Our target is a bacterial YlxR domain-containing protein.

Here is its sequence: MNKQKGKRVRHIPQRTCVGCRQINDKRELVRVVRTPEGVQIDRTGKLAGRGAYLHALRSCWIKGLKGALANALKTQLSSQDQALLESFLAELPEESELEETS

And here is our starting antibody Fv: VH: QVQLVQSGAEVKKPGSSVKVSCKASGGTSGYQSISWVRQAPGQGLEYLGEVITTLGLTNYNKKFKGRVTITADKSTSTAYMELSSLRSEDTAVYYCARHDRDYGNPDKDKSYWGQGTMVTVSS VL: DVVMTQSPLSLPVTLGQPASISCRSSQSLRFKFSGDFLNWFQQRPGQSPRRLIYKASNRDSGVPDRFSGSGSGTDFTLKISRVEAEDVGVYYCMQDLRSPHTFGQGTKLEIK

Co-folded model of the target and the binder:
Amino acid sequence: MNKQKGKRVRHIPQRTCVGCRQINDKRELVRVVRTPEGVQIDRTGKLAGRGAYLHALRSCWIKGLKGALANALKTQLSSQDQALLESFLAELPEESELEETS
Amino acid sequence: QVQLVQSGAEVKKPGSSVKVSCKASGGTSGYQSISWVRQAPGQGLEYLGEVITTLGLTNYNKKFKGRVTITADKSTSTAYMELSSLRSEDTAVYYCARHDRDYGNPDKDKSYWGQGTMVTVSS
Amino acid sequence: DVVMTQSPLSLPVTLGQPASISCRSSQSLRFKFSGDFLNWFQQRPGQSPRRLIYKASNRDSGVPDRFSGSGSGTDFTLKISRVEAEDVGVYYCMQDLRSPHTFGQGTKLEIK
């Protein structure tokens, strides 16, 4: 896909949230994966397919549903995709919580 | 088939803390949330908060912010709710409730409730 | 907070007759694609709550088909087509779209 010159070296896997465009530790983000059957929320990080990442925050998912997610996944979101994503969004907090493990 | 078993009744003094456990037997796939709901004697239901165990995310009712801590231990399949700075008005039955969701298949949405834990706050 | 208002709060019913409980929310509970985030719970005397209906109209597993939910947006209804003795208890609507999740005041169903 990307014939990028030069390497980027990472000490910790990091990804950009497609909603707010900040770079964070991959473990702090939720992966959404494009599959032939539609989009899925990837609980393990191991589902095959094009992925995009969002913070587990309503504000980021609202932006994701407004176009950022479709653009990142190179697909249109079906009504079924949007229903799945809305149902997950309803579980998310509205403020950022970068909590230590308890 | 999934059962939620809560820790036993507690009698506490004002100003102290209580920690209620909720142990699940059996399992399902998908995303799991454990919410905590209380019911004062003769009154309705009140949401305290929840943890989404697969993501480690918490949501708290702001009425209880700073007093409620909800956690989960995946290795023991046990969720906990701790309420601090107890007052007499915190006397209630505390329920845990588990929701097993499959966002791609809503027919697998399941709801389970624990038996309740009576917490009495009195001097 | 989203305020959930039930009507009536007390509902005496003759065995075998229908019952209807209204729930109104202070805000729309509807998402465009995923529907209405409105649930109905039953609490029999001395028992934990049990979910009957989710997403306004979906019966939970094991719930008899005499229970049905309807409505959208801000106005919702739970109906029992033929009340049975085991239906005695308190019924709550609950919204799970906005934090904090909130319940109605409850409707106590009794047999006349």
């Amino acid at each position: 896909m990307n014939k990028q010159k030069g390497k980027r070296v990472r000490h910790i896997p990091q990804r950009t949230c497609v909603g707010c465009r900040q770079i964070n530790d991959k473990r702090e983000l939720v992966r959404v994966v494009r599959t032939p059957e539609g989009v899925q929320i990837d609980r393990t990080g191991k589902l095959a397919g094009r992925g995009a990442y969002l913070h587990a925050l309503r504000s980021c998912w609202i932006k994701g549903l407004k176009g950022a997610l479709a653009n990142a996944l190179k697909t249109q979101l079906s009504s079924q995709d949007q229903a799945l994503l809305e149902s997950f969004l309803a579980e998310l907090p509205e403020e950022s919580e970068l909590e230590e493990t308890s | 088939q999934v059962q939620l078993v809560q820790s036993g009744a507690e009698v506490k003094k004002p100003g102290s803390s209580v920690k209620v456990s909720c142990k699940a037997s059996g399992g399902t796939s998908g995303y799991q949330s454990i919410s905590w709901v209380r019911q004062a004697p003769g009154q309705g239901l009140e949401y305290l908060g929840e943890v989404i165990t697969t993501l480690g995310l918490t949501n708290y009712n702001k009425k209880f912010k700073g007093r409620v801590t909800i956690t989960a231990d995946k290795s023991t399949s046990t969720a906990y709710m701790e309420l601090s700075s107890l007052r007499s008005e915190d006397t209630a039955v505390y329920y845990c409730a588990r929701h097993d969701r499959d966002y791609g298949n809503p027919d697998k949405d399941k709801s389970y409730w624990g038996q309740g834990t009576m917490v009495t706050v009195s001097s | 907070d989203v305020v959930m208002t039930q009507s009536p709060l007390s509902l005496p019913v003759t065995l075998g007759q229908p019952a209807s409980i209204s729930c109104r929310s202070s805000q729309s509970l509807r998402f465009k694609f995923s529907g209405d985030f409105l649930n109905w719970f039953q609490q029999r005397p001395g028992q934990s709550p049990r979910r009957l209906i989710y997403k306004a109209s979906n019966r939970d597993s094991g719930v008899p088909d005499r229970f049905s939910g309807s409505g959208s947006g801000t106005d919702f209804t739970l109906k029992i087509s033929r009340v049975e003795a085991e239906d005695v208890g308190v019924y709550y609507c609950m919204q799970d779209l906005r934090s904090p999740h909130t319940f109605g005041q409850g409707t106590k169903l009794e047999i006349k």

Nobody has measured binding here; every structure and outcome is a model's prediction.

## Step 1

We number sequentially along each chain, and residues not marked heavy or light are the target's. We begin with heavy Tyr103Leu, light Phe31Arg and light Arg98Leu. The tyrosine rests on Leu84, Ser87 and Phe88, the phenylalanine on Glu86 and Leu89, and the arginine pairs with Glu94.

With these swaps, the binder likely ranks far below the parent sequence, our best so far. No reliable pose emerges, so we can only suspect the loss of two rings and a salt bridge.

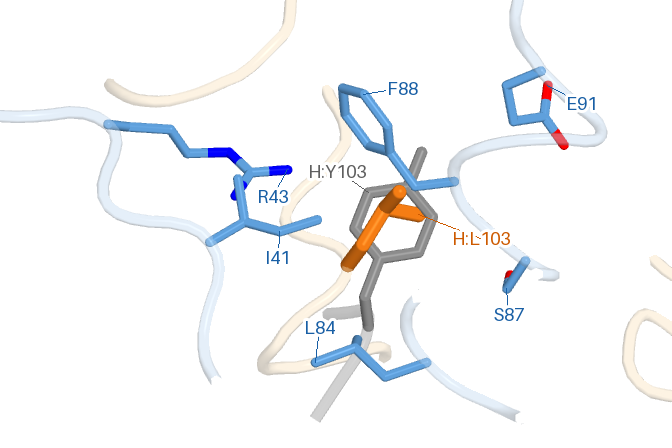
Heavy Tyr103Leu, old side chain gray and new orange, with target Leu84, Ser87 and Phe88 in blue. Dashes in these pictures mark polar contacts in a single prediction; the discussion ignores those that don't recur across predictions.

## Step 2

Next come heavy Tyr31Ile and heavy Asp109Pro. The tyrosine lies against Ile41, Arg43 and Phe88; the aspartate has no lasting target contact.

This variant shows much poorer predicted binding, again without a trustworthy pose. Isoleucine may cover too little surface, or proline may distort CDR-H3.

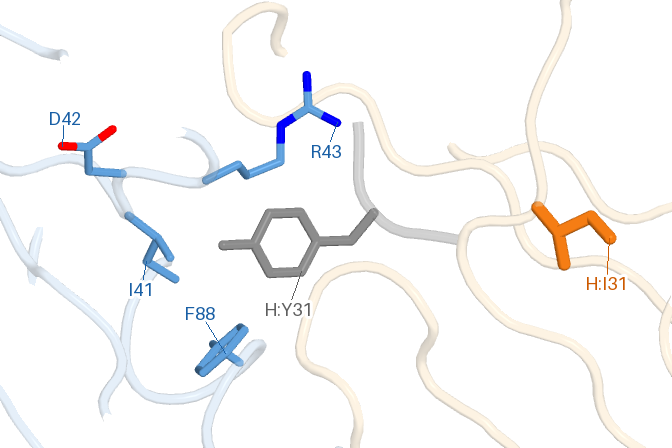
Heavy Tyr31Ile, laid onto the earlier pose, beside Ile41, Arg43 and Phe88.

## Step 3

Now take heavy Thr54Trp and heavy Gly104Asn, where the old residues only graze Arg43 and Leu84, respectively.

Swap these in and we expect a stronger binder, so this becomes the parent sequence. Tryptophan settles against Ile41, Arg43 and Phe88, and asparagine reaches Gln40. Heavy Tyr31 leaves Phe88 and hydrogen-bonds to the Ile41 backbone. The broad indole plausibly covers this largely hydrophobic patch better, though either swap could contribute.

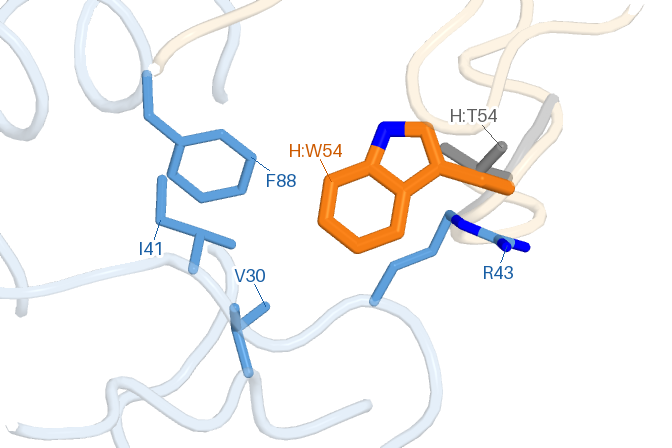
Heavy Thr54Trp with Val30, Ile41, Arg43 and Phe88.

## Step 4

Heavy Tyr103Phe removes a hydroxyl that bonds to Glu91. Light Phe33Tyr adds one to a ring lying along Ser79, Gln82, Ala83 and Glu86, on a target helix.

The outcome is a binder likely on par with the parent sequence, which we keep. Both rings hold their packing, suggesting that they matter more than the hydroxyls.

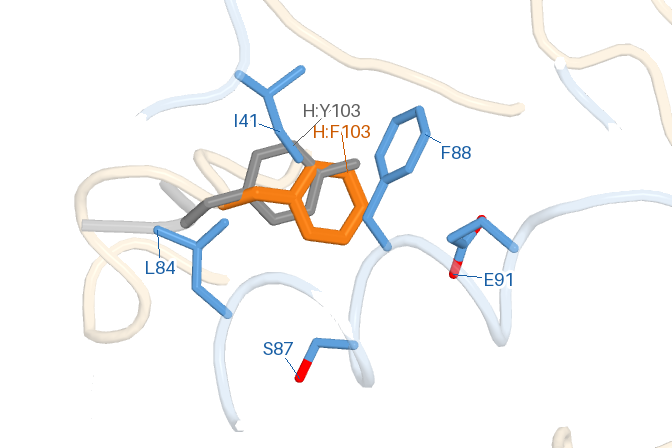
Heavy Tyr103Phe among Ile41, Leu84, Phe88 and Glu91.

## Step 5

Consider heavy Arg101Asn and heavy Asn104Gln. The arginine forms a salt bridge with Glu91, and the old asparagine touches Gln40.

With this pair, the binder likely ranks alongside the parent sequence, which stays. Heavy Asn101 hydrogen-bonds to Glu91, and the longer glutamine adds Leu84. The salt bridge may be dispensable, or these contacts may compensate.

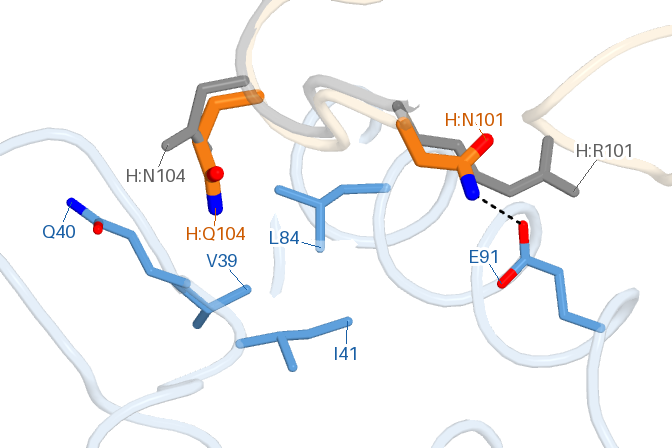
Heavy Asn104Gln and heavy Arg101Asn with Gln40, Leu84 and Glu91.

## Step 6

Here we have heavy Tyr31Phe and heavy Leu57Ile. The tyrosine bonds to the Ile41 backbone and leans on Arg43, while the leucine meets Pro93.

The variant shows essentially unchanged predicted binding and isn't carried forward. The hydrogen bond goes, but Arg43 and Pro93 stay covered, so similar shapes apparently suffice.

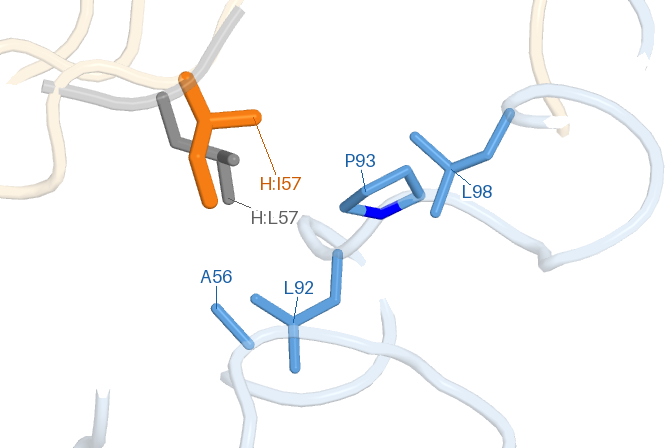
Heavy Leu57Ile near Ala56, Leu92 and Pro93.

## Step 7

Now try heavy Gly30Asp, light Phe33Ser and light Leu97Gln. The old residues bond through their backbones to Arg43, Glu86 and Arg58, respectively, and the phenylalanine also lines the helix.

Swap in all three and the modelled binder ends up far weaker. Serine hydrogen-bonds to Glu86 but loses the ring's packing, and the other two positions lose their backbone bonds. A polar contact may be poor payment for that much surface.

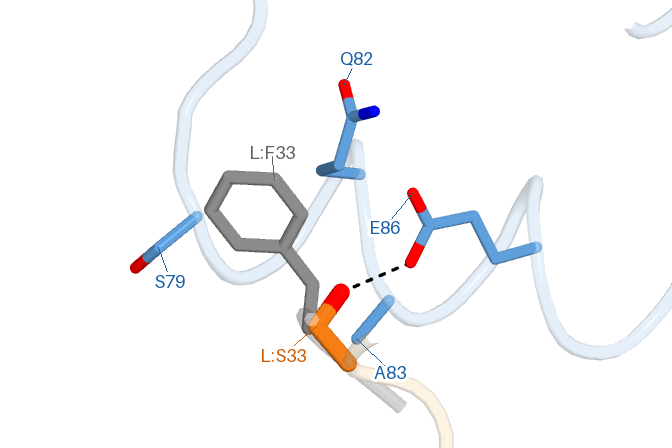
Light Phe33Ser with Ser79, Gln82, Ala83 and Glu86.

## Step 8

This step combines heavy Gly30Gln, light Lys32His and light Phe33Gln. The glycine's backbone holds Arg43, the lysine brushes Glu86, and the phenylalanine covers the helix.

The verdict is a binder likely much looser than the parent sequence. The Arg43 bond survives and histidine meets Glu86, but light Gln33 packs against Ala83 alone, and heavy Asn59 releases the Glu91 backbone. The missing ring is again a suspect.

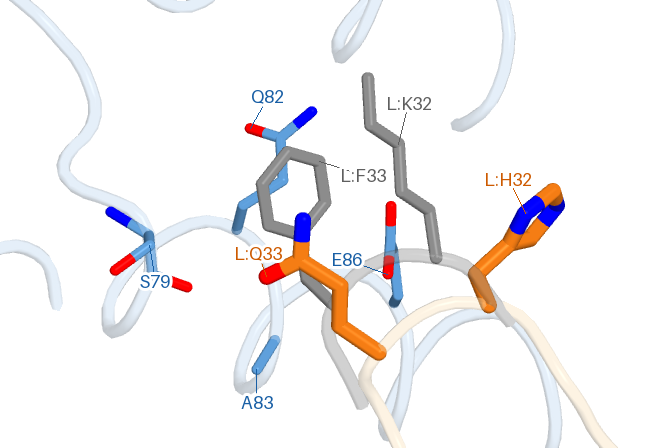
Light Phe33Gln and light Lys32His beside Ala83 and Glu86.

## Step 9

Light Phe33Gln returns, with heavy Asn59His and light Lys55Asn. Beforehand, the ring lines the helix, the asparagine bonds to the Glu91 backbone and touches Pro93, and the lysine bonds to Ser87.

With these swaps, the binder likely ranks far below the parent sequence. Histidine preserves the Glu91 bond, but glutamine misses Ser79, the Ser87 bond disappears, and light Arg98 loses its Glu94 salt bridge. Every polar replacement of light Phe33 accompanies a large drop, which implicates the ring without isolating it.

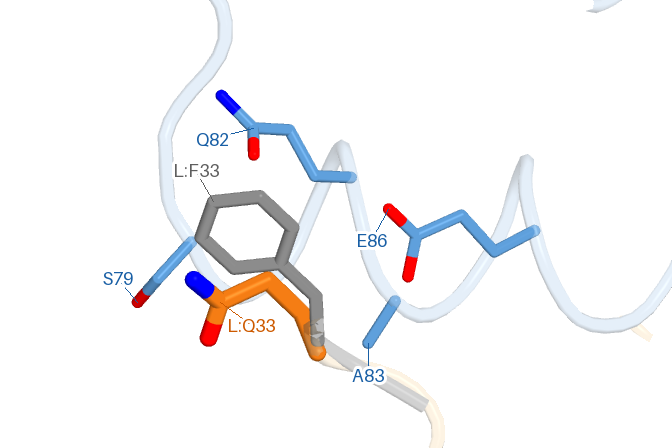
Light Phe33Gln with Ser79, Gln82, Ala83 and Glu86.

## Step 10

Next are heavy Asn59Phe and light Ser34Val. The asparagine holds the Glu91 backbone; the serine sits against Ala83 and bonds to Glu86 through both backbone and hydroxyl.

This variant shows far poorer computed binding. Phenylalanine touches Pro93 and valine touches Glu86 and Ser87, but those hydrogen bonds vanish, and light Phe33 slips off Ser79 and Gln82. Greasy contacts seem unable to replace these polar anchors.

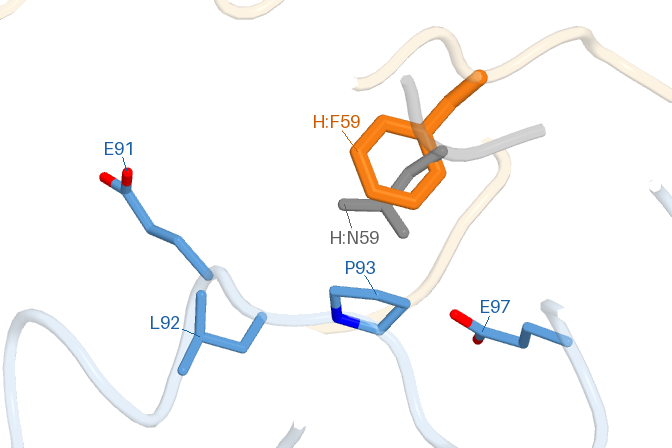
Heavy Asn59Phe beside Glu91, Leu92 and Pro93.

## Step 11

Take light Lys32His, light Ser34His and light Leu97Tyr. The lysine skims Glu86, the serine bonds to it, and the leucine's backbone holds Arg58.

Swap these in and we expect a much weaker binder. Both histidines make backbone bonds to Glu86 and tyrosine keeps Arg58, but the serine's hydroxyl bond goes, as does light Ser99's backbone bond to Glu94. Bulk at light 34 may be unwelcome, though the contacts don't fully explain so large a drop.

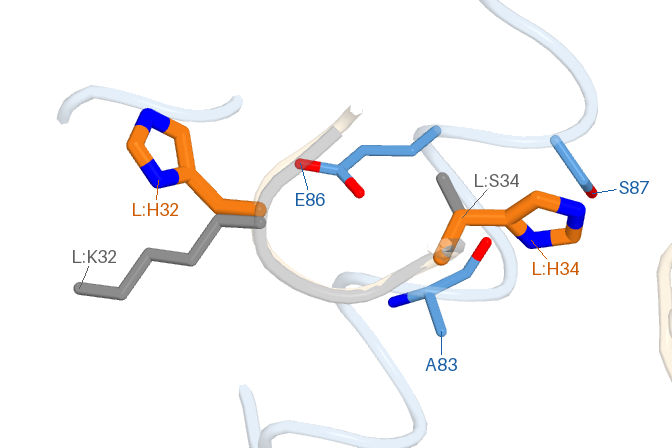
Light Ser34His and light Lys32His with Ala83, Glu86 and Ser87.

## Step 12

In CDR-L3 we have light Asp96Thr, light Ser99His and light His101Arg. The aspartate scarcely reaches Ala90, the serine's backbone bonds to Glu94, and the histidine has no stable target partner.

The result is a binder likely tighter than the parent sequence, and it takes over that role. Light His99 keeps the Glu94 bond and adds one to the Glu91 backbone. Light Arg101 bonds to the Ala90 backbone despite the positive Arg58 nearby, while threonine stays peripheral. Carbonyls at a helix's end are often free to accept hydrogen bonds, which could explain the gain, but the three swaps share the credit.

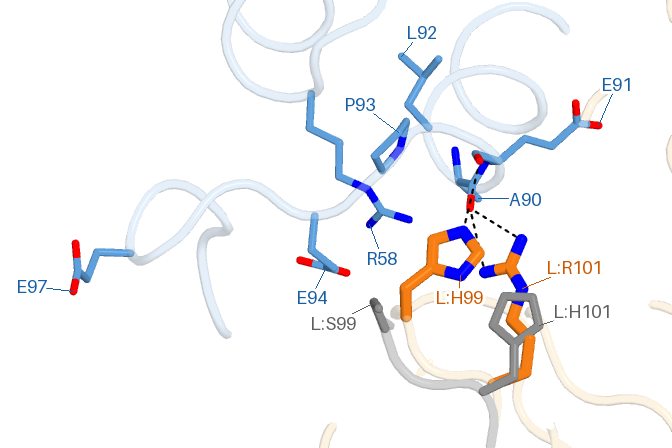
Light Ser99His and light His101Arg with Arg58, Ala90, Glu91 and Glu94.

## Step 13

Now come heavy Thr58Leu and heavy Tyr103Phe. The threonine grazes Pro93; the tyrosine nestles among Ile41, Leu84 and Phe88 and bonds to Glu91.

With both swaps, the binder likely ranks level with the parent sequence, which stands. Leucine remains marginal, and phenylalanine keeps the packing and adds Ser87. Once more, the hydroxyl looks optional.

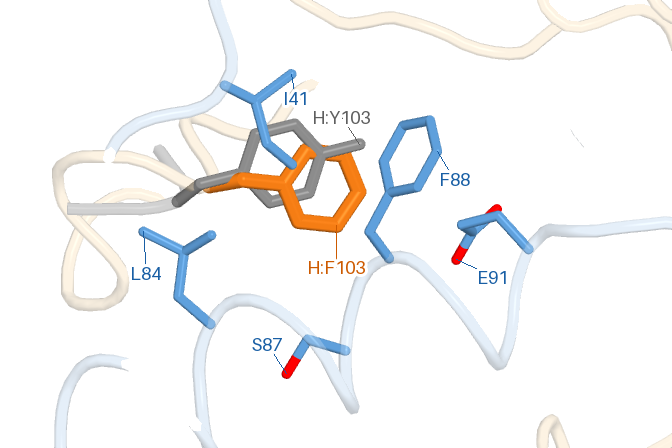
Heavy Tyr103Phe with Ile41, Leu84, Ser87, Phe88 and Glu91.

## Step 14

Consider heavy Thr58Phe, light Ser34Tyr and light His99Asp. The threonine brushes Pro93, the serine grips Glu86, and the histidine bonds to Glu91 and Glu94.

The variant shows much poorer predicted binding. The pose moves, with tyrosine meeting Leu65, Glu86 and Leu89 and phenylalanine finding no steady partner. Aspartate loses the Glu91 bond and sits near the negative Glu94. Crowding and charge repulsion are both plausible causes.

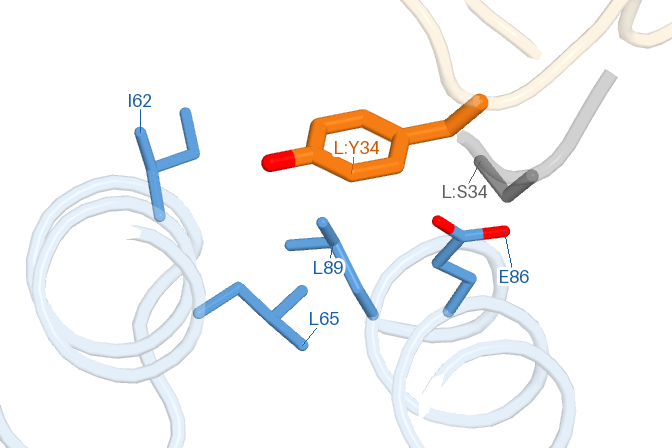
Light Ser34Tyr, with the old binder laid onto the new pose, near Leu65, Glu86 and Leu89.

## Step 15

Here are heavy Trp54Val, heavy Leu57Ser and light His99Lys. The tryptophan covers Ile41, Arg43 and Phe88, the leucine meets Pro93, and the histidine bonds to Glu91 and Glu94.

Swap them in and the modelled binder ends up weaker. Lysine preserves the histidine's bonds, though close to Arg58. Valine retains only Arg43, and serine hardly reaches Pro93, so lost hydrophobic coverage is a likely cost.

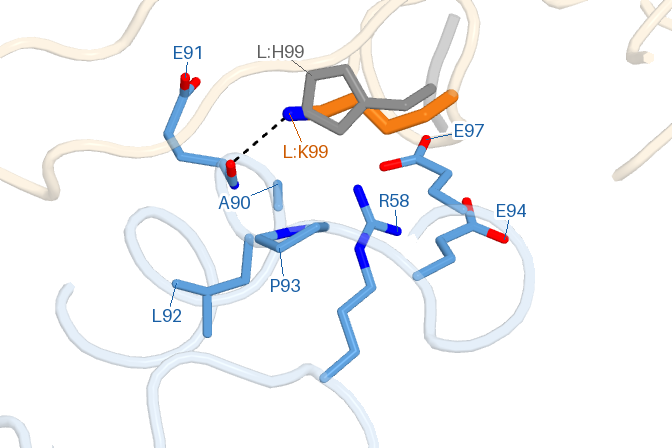
Light His99Lys with Arg58, Glu91, Glu94 and Glu97.

## What the target wants

Our best design comes from step 12 and is predicted, with a confident interface, to bind far better than the start. It carries heavy Thr54Trp and heavy Gly104Asn, plus light Asp96Thr, light Ser99His and light His101Arg.

Here is its sequence: VH: QVQLVQSGAEVKKPGSSVKVSCKASGGTSGYQSISWVRQAPGQGLEYLGEVITWLGLTNYNKKFKGRVTITADKSTSTAYMELSSLRSEDTAVYYCARHDRDYNNPDKDKSYWGQGTMVTVSS VL: DVVMTQSPLSLPVTLGQPASISCRSSQSLRFKFSGDFLNWFQQRPGQSPRRLIYKASNRDSGVPDRFSGSGSGTDFTLKISRVEAEDVGVYYCMQTLRHPRTFGQGTKLEIK

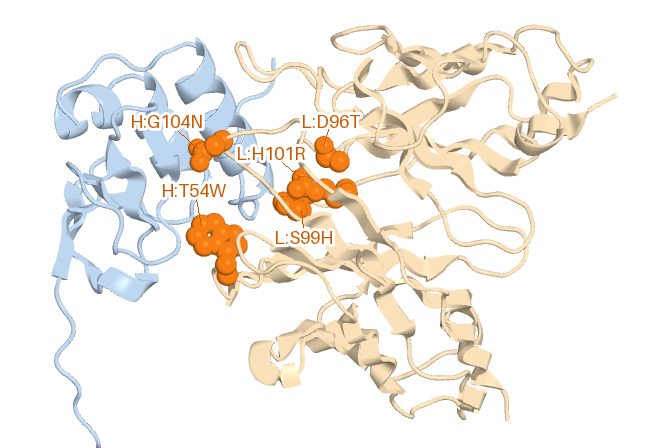
The final complex, target pale blue and binder pale orange, with side chains changed from the start as orange spheres.

Our swaps come in groups, so lessons about single positions are inferences. The predictions favor aromatic coverage of Ile41, Arg43 and Phe88: tryptophan at heavy 54, and tyrosine or phenylalanine at heavy 31 and heavy 103. Pro93 suits leucine or isoleucine at heavy 57. Along the helix, they favor rings at light 31 and light 33, a small serine at light 34 for Glu86, and lysine at light 55 for Ser87. At the helix's end, they favor hydrogen-bond donors at heavy 59, light 99 and light 101, facing the backbone of Ala90 and Glu91.

They weigh against trading those rings for smaller or polar side chains, enlarging light Ser34, or putting negative charge beside Glu94.